# A nanobody against a ParB N-terminal domain

The binder covers a surface of helices, strands and loops on a ParB N-terminal domain-containing protein from Actinomycetes. Aromatic and aliphatic side chains fill much of this patch, with acidic residues along one edge.

Target: MSQREFFQFLAYRWDVTKAQQIAATLPVHRFDPQPWFGWLNAVALNEEHISTVDLDRPIIAVRLREAEGNAMIIDGWHRIARAQREGVTALPIVVLSEDQEYQVRIFGGDKPGKHGS

Starting nanobody: QVQLQESGGGLVQAGGSLRLSCAASGRTSSIFIMGWFRQAPGKEREFVAAVTWRRGSTYNADSVKGRFTISRDNAKNTVSLQMNSLKPEDTAVYYCAALVVRDDDTLLEPYWGQGTQVTVSS

Numbering is sequential along each chain, without an antibody scheme. All structures and binding outcomes here are computed, not measured. Each variant is built on and compared with the reference, the best design so far.

## L99D

The binder's Leu99, in CDR3, rests against target Phe9 and Met72. Is predicted binding stronger or weaker with aspartate?

Much weaker. Asp99 keeps Phe9 but loses Met72, and binder Pro110 loses its backbone hydrogen bond to target Trp39. Burying a charge among nonpolar side chains is probably costly.

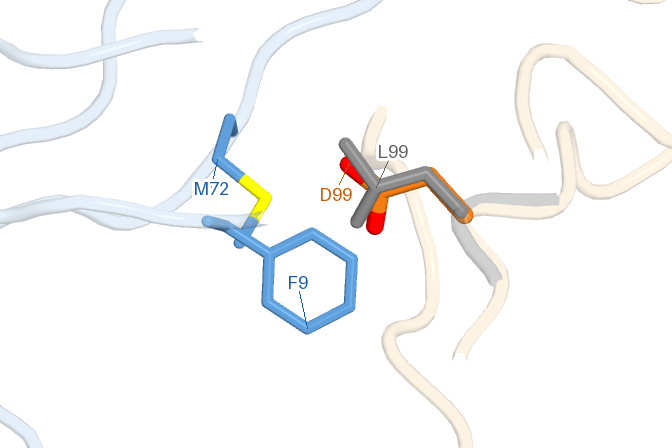
L99D beside target Phe9 and Met72, with the old side chain gray, the new one orange and target residues blue. Throughout, dashed lines are the polar contacts of just the one model drawn; a bond that most other predictions lack is treated as absent in the text.

## T106S

The binder's Thr106, in CDR3, forms a backbone-to-backbone hydrogen bond with target Ala71. Does serine compromise modelled binding?

No, it is about the same, and the reference stays. The bond survives, presumably because it does not need threonine's methyl group.

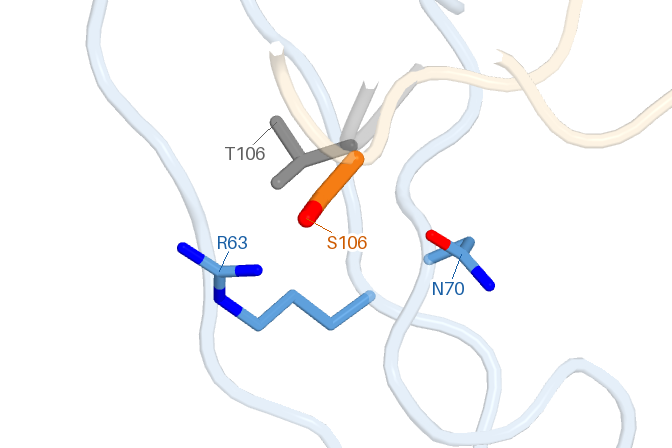
T106S with target Arg63 and Asn70.

## Y59F

In CDR2, the binder's Tyr59 touches target Ala11 and hydrogen-bonds to the backbone of target Gly109. Is phenylalanine a gain, a loss or a wash?

A predicted loss. The ring still meets Ala11, but the hydrogen bond goes with the hydroxyl, which likely explains the drop.

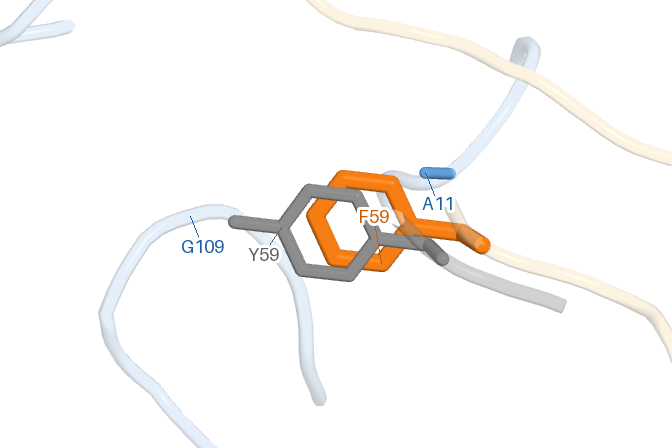
Y59F with target Ala11 and Gly109.

## G35I

The binder's Gly35, in CDR1, only grazes target Leu10. Does isoleucine make this a better binder?

No, it is predicted to be about equal, and glycine stays. Ile35 reaches target Leu10 and Trp39, but contacts elsewhere with target Ala11, Tyr12 and Met72 are lost, perhaps cancelling the benefit.

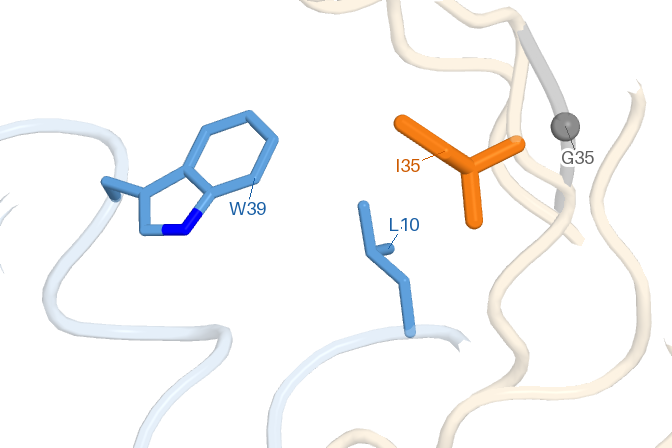
G35I with target Leu10 and Trp39, the old binder overlaid on the new pose.

## L107Y

The binder's Leu107, in CDR3, lies against target Phe31, Trp36, Ala71 and Ile73. Is a tyrosine variant worth pursuing?

Yes, it is predicted to bind better and becomes the reference. Tyr107 keeps those partners except Phe31. Its ring may suit Trp36, though the contacts alone do not explain the gain.

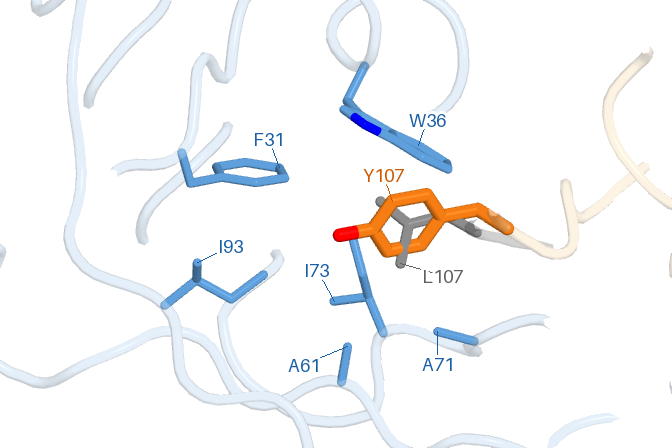
L107Y with target Phe31, Trp36, Ala71 and Ile73.

## D105E+Y107L

In CDR3, the binder's Asp105 brushes target Asn70, while Tyr107 meets target Trp36, Ala71 and Ile73. Does lengthening the acid and restoring leucine compromise recognition?

Yes, predicted recognition suffers badly. Leu107 regains target Phe31, and the Glu105 backbone hydrogen-bonds to target Arg63. The reversion gives up the earlier gain, and glutamate may add a cost near the target's acidic Glu68.

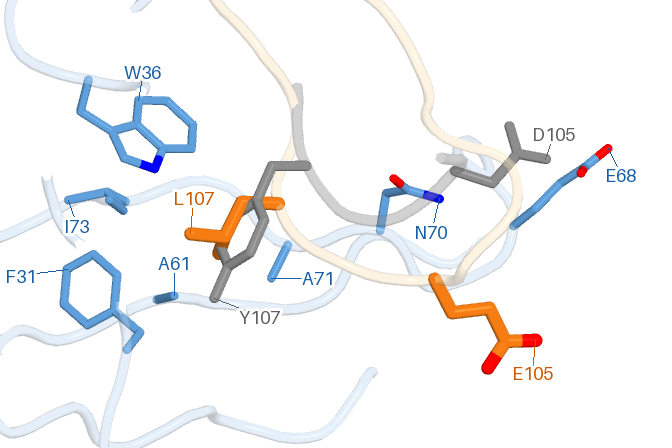
D105E+Y107L with target Phe31, Trp36, Glu68 and Asn70.

## Y59L

In this reference, the binder's Tyr59 leans on target Ala11 and Gly109. Should leucine bind more strongly or more weakly?

Far more weakly, by prediction. Leu59 touches target Ala11 and Phe107, but the binder shifts and its Ala97 leaves target Phe9 and Leu10. A branched side chain seems a poor substitute for the flat ring.

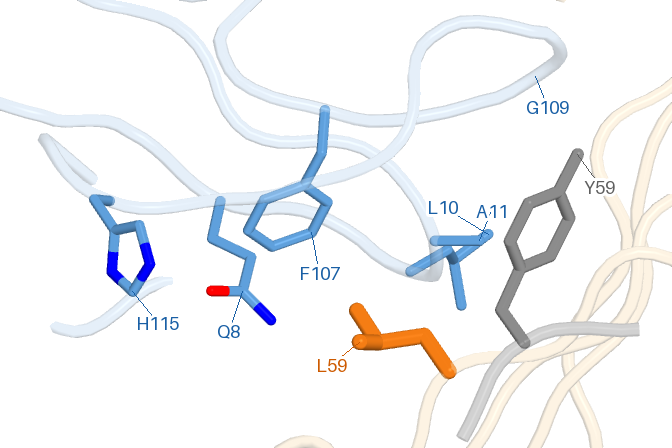
Y59L with target Ala11, Phe107 and Gly109.

## R54T+R55N

In CDR2, the binder's Arg54 forms a salt bridge with target Glu68, while Arg55 has no lasting partner. Do threonine and asparagine compromise binding?

Yes, modelled binding falls. The pose moves, Thr54 finds no stable contact and Asn55 just skims target Gly109. Losing positive charge near the acidic edge is a plausible cause, though neither mutation is tested alone.

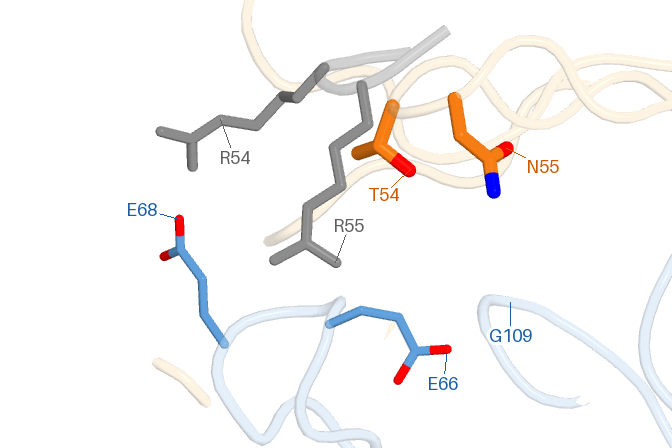
R54T+R55N with target Glu66, Glu68 and Gly109.

## F32L+Y59I

The binder's Phe32, in CDR1, spans target Tyr12, Leu64, Glu66 and Ala67, and Tyr59 meets target Ala11 and Gly109. Are leucine and isoleucine here a gain, a loss or a wash?

A large predicted loss. Leu32 holds only Glu66, Ile59 trades Gly109 for target Phe107, and the shifted binder loses its salt bridge to Glu68. Removing either ring could be responsible.

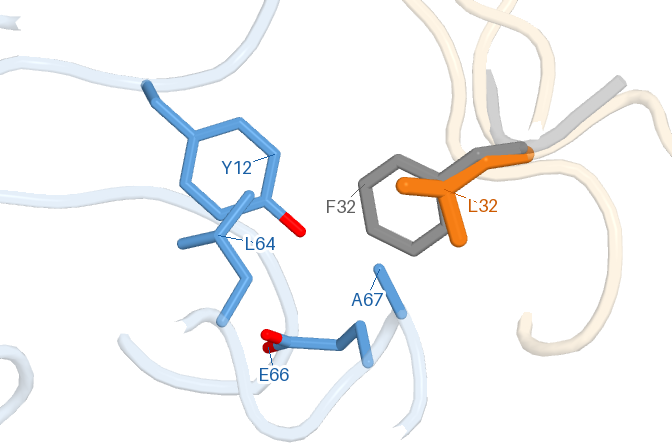
F32L, from the pair, with target Tyr12, Leu64, Glu66 and Ala67.

## G35L

The binder's Gly35 still makes only glancing contact with target Leu10. Does leucine improve the binder?

No, the prediction is worse. Leu35 presses on Leu10, but the pose changes and binder Phe32 slips off target Tyr12 and Leu64. As with isoleucine, added bulk appears to displace existing contacts.

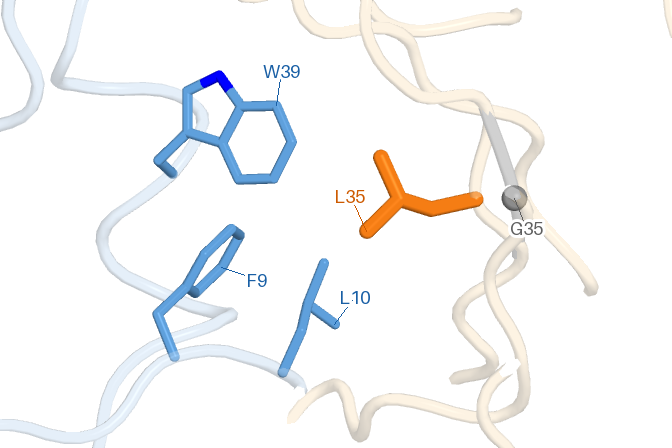
G35L with target Phe9, Leu10 and Trp39, the old binder overlaid on the new pose.

## Y59S

The binder's Tyr59 covers target Ala11 and Gly109. Is serine, with a hydroxyl but no ring, worth pursuing?

No, it is expected to bind far worse. Ser59 scarcely reaches Ala11, the binder moves and the salt bridge to target Glu68 breaks. Together, the substitutions here suggest that both ring and hydroxyl matter.

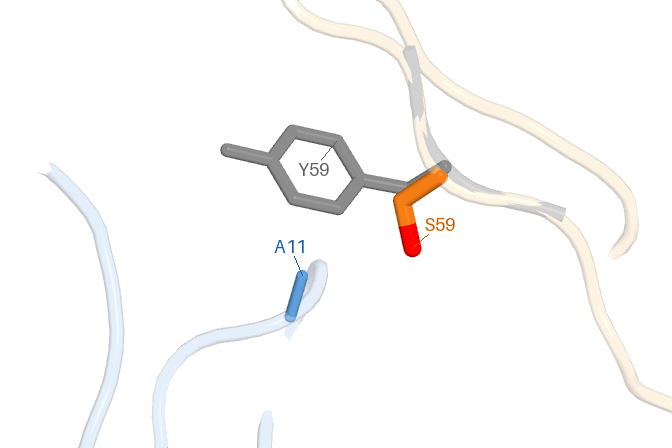
Y59S with target Ala11, the old binder overlaid on the new pose.

## I33V+L99I

The binder's Ile33, in CDR1, contacts target Leu10 and Tyr12, and Leu99 contacts target Phe9 and Met72. Do valine and isoleucine compromise recognition?

Yes, computed recognition declines. Val33 loses Tyr12, while Ile99 exchanges Met72 for target Leu10 and Trp39. The pose shifts and the Glu68 salt bridge goes. Shape may matter as well as hydrophobicity, but the blame cannot be divided.

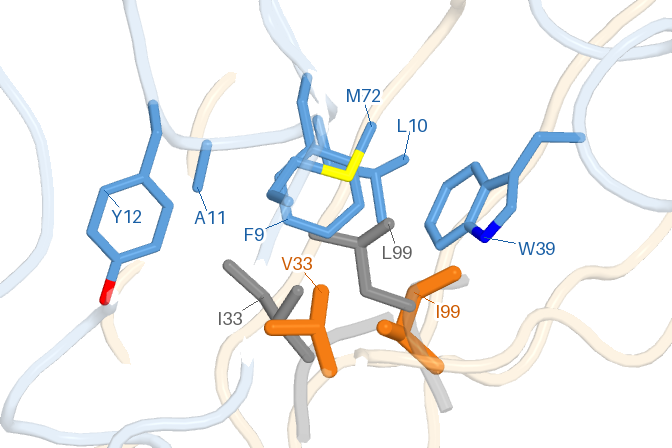
I33V+L99I with target Phe9, Leu10, Tyr12, Trp39 and Met72.

## I33V+P110F

The binder's Ile33 touches target Leu10 and Tyr12. Its Pro110, in CDR3, meets target Phe9, Trp39 and Trp77, with a backbone hydrogen bond to Trp39. Are valine and phenylalanine stronger or weaker together?

Stronger in the prediction, and both enter the reference. Val33 keeps only Leu10. In a shifted pose, Phe110 gives up Trp77 and the hydrogen bond and sits against target Phe9, Trp39 and Ala42. Aromatic packing may outweigh those losses, although its effect is not isolated.

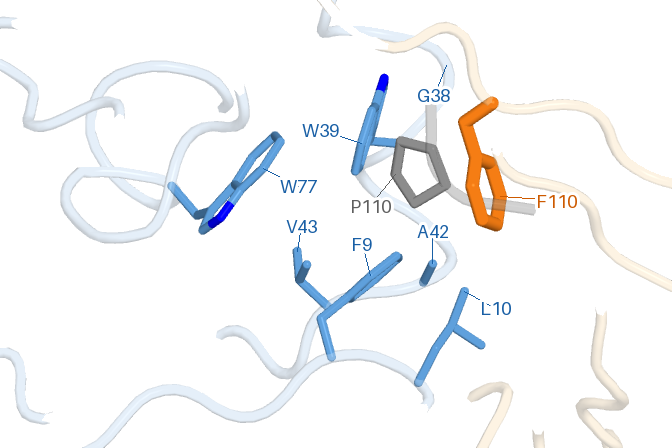
P110F, from the pair, with target Phe9, Trp39, Ala42 and Trp77.

## D105G+Y107Q

The binder's Asp105 now bonds through its backbone to target Arg63 and lies near the like-charged target Glu68. Its Tyr107 rests on target Pro35 and Trp36. Do glycine and glutamine compromise binding?

No, they strengthen predicted binding, and this variant becomes the reference. Gly105 keeps the backbone bond without the charge, and Gln107 both touches and hydrogen-bonds to Trp36. Reduced repulsion, the new bond or both could account for the gain.

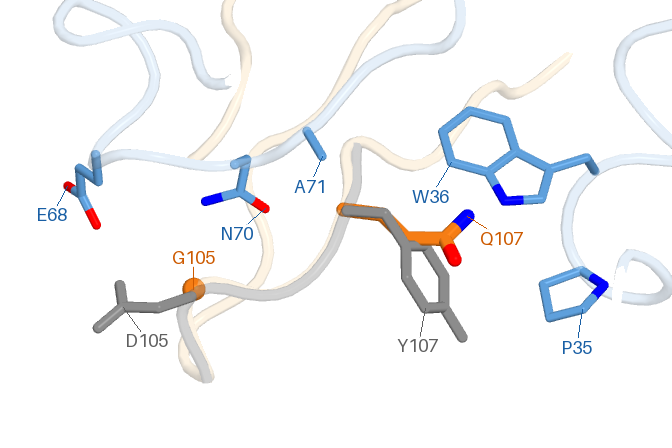
D105G+Y107Q with target Pro35, Trp36 and Glu68.

## A50V+V101I

The binder's Ala50, in CDR2, sits against target Leu10 and Ala11, and Val101, in CDR3, against target Ala67 and Glu68. Is enlarging both a gain, a loss or a wash?

A modelled loss. Ile101 keeps the same partners, Val50 loses Ala11, and binder Phe37 comes away from Leu10. Crowding around Leu10 is possible, but either mutation could contribute.

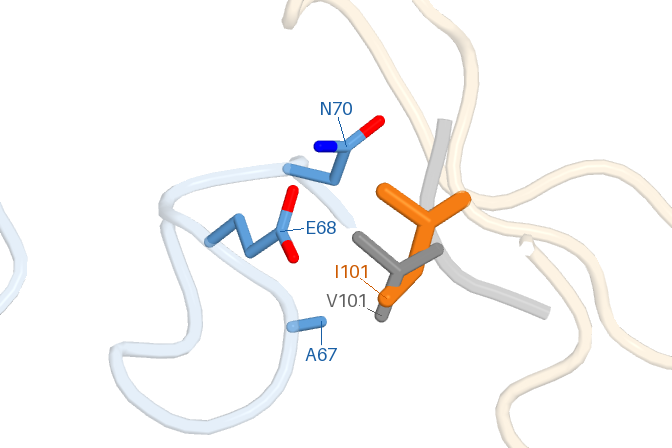
V101I, from the pair, with target Ala67, Glu68 and Asn70.

## L108I

The binder's Leu108, in CDR3, nestles among target Trp39, Ala67, Asn70 and Met72 and pairs backbones with target Ala71. Does isoleucine make a better binder?

No, a worse one by prediction. Ile108 keeps all this and adds target Leu64, yet binder Tyr59 loses its hydrogen bond to target Gln8 and binder Phe32 leaves target Glu66. The local contacts do not explain the decline.

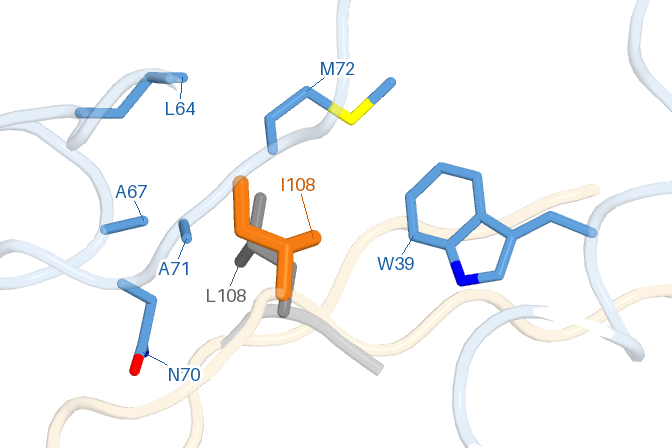
L108I with target Trp39, Leu64, Ala67, Asn70, Ala71 and Met72.

## F32I+A50I

The binder's Phe32 covers target Tyr12, Leu64, Glu66 and Ala67, and Ala50 adjoins target Leu10 and Ala11. Is isoleucine at both worth pursuing?

No, predicted binding is far worse. No reliable pose emerges, so new contacts cannot be described. The missing ring, the bulk at position 50 or both may be at fault.

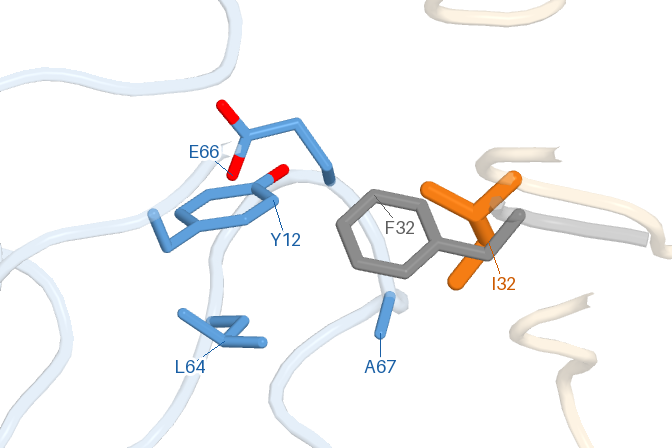
F32I, from the pair, with target Tyr12, Leu64, Glu66 and Ala67.

## F32W+F110V

The binder's Phe32 lies across target Tyr12, Leu64, Glu66 and Ala67, and Phe110 against target Phe9, Trp39 and Ala42. Do tryptophan and valine compromise recognition?

Yes, predicted recognition weakens. Trp32 retains its partners and adds a hydrogen bond to the Glu66 backbone. Val110 touches target Gly38 and Trp39 but loses Phe9 and Ala42, making it the likelier, though unproven, cause.

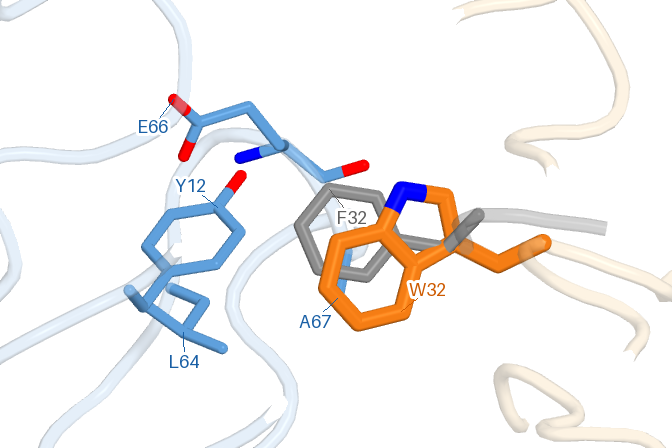
F32W, from the pair, with target Tyr12, Leu64, Glu66 and Ala67.

## What this target wants

The best design is the D105G+Y107Q variant, which differs from the start by I33V+D105G+L107Q+P110F. It is predicted to bind far better than the start, with a confidently modelled interface.

Final nanobody: QVQLQESGGGLVQAGGSLRLSCAASGRTSSIFVMGWFRQAPGKEREFVAAVTWRRGSTYNADSVKGRFTISRDNAKNTVSLQMNSLKPEDTAVYYCAALVVRDDGTQLEFYWGQGTQVTVSS

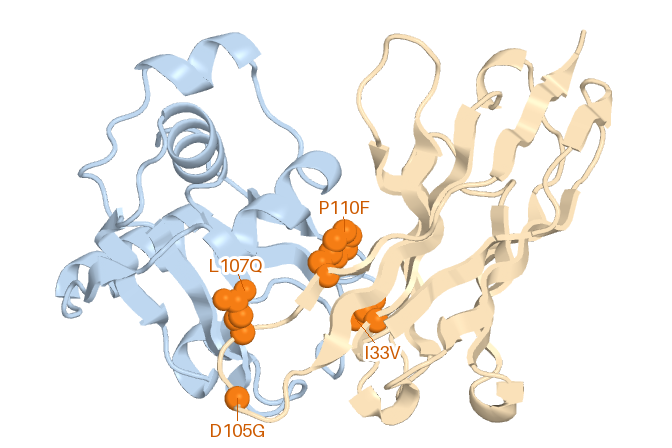
The whole final complex, with the target pale blue, the binder pale orange and side chains that differ from the start as orange spheres.

The predictions favor nonpolar cover for target Phe9, Leu10 and Trp39, supplied by binder Leu99, Leu108 and Phe110, with framework Phe37 and Phe47 helping over Leu10. They also favor keeping binder Phe32 across target Tyr12 and Leu64, and tyrosine at binder position 59, which ends up hydrogen-bonded to target Gln8.

CDR3 pairs its backbone with target Ala71 through positions 106 and 108. Nearby, the preferred combination is an uncharged glycine at 105 and a glutamine at 107 that bonds to target Trp36.

The predictions argue against a charge at binder position 99, isoleucine at 108 and any tested replacement of Tyr59. Bulk at 35 brings no benefit. Evidence from paired mutations also discourages enlarging Ala50, shrinking Phe32 or Phe110, removing both CDR2 arginines at 54 and 55, and placing an acid near target Glu68.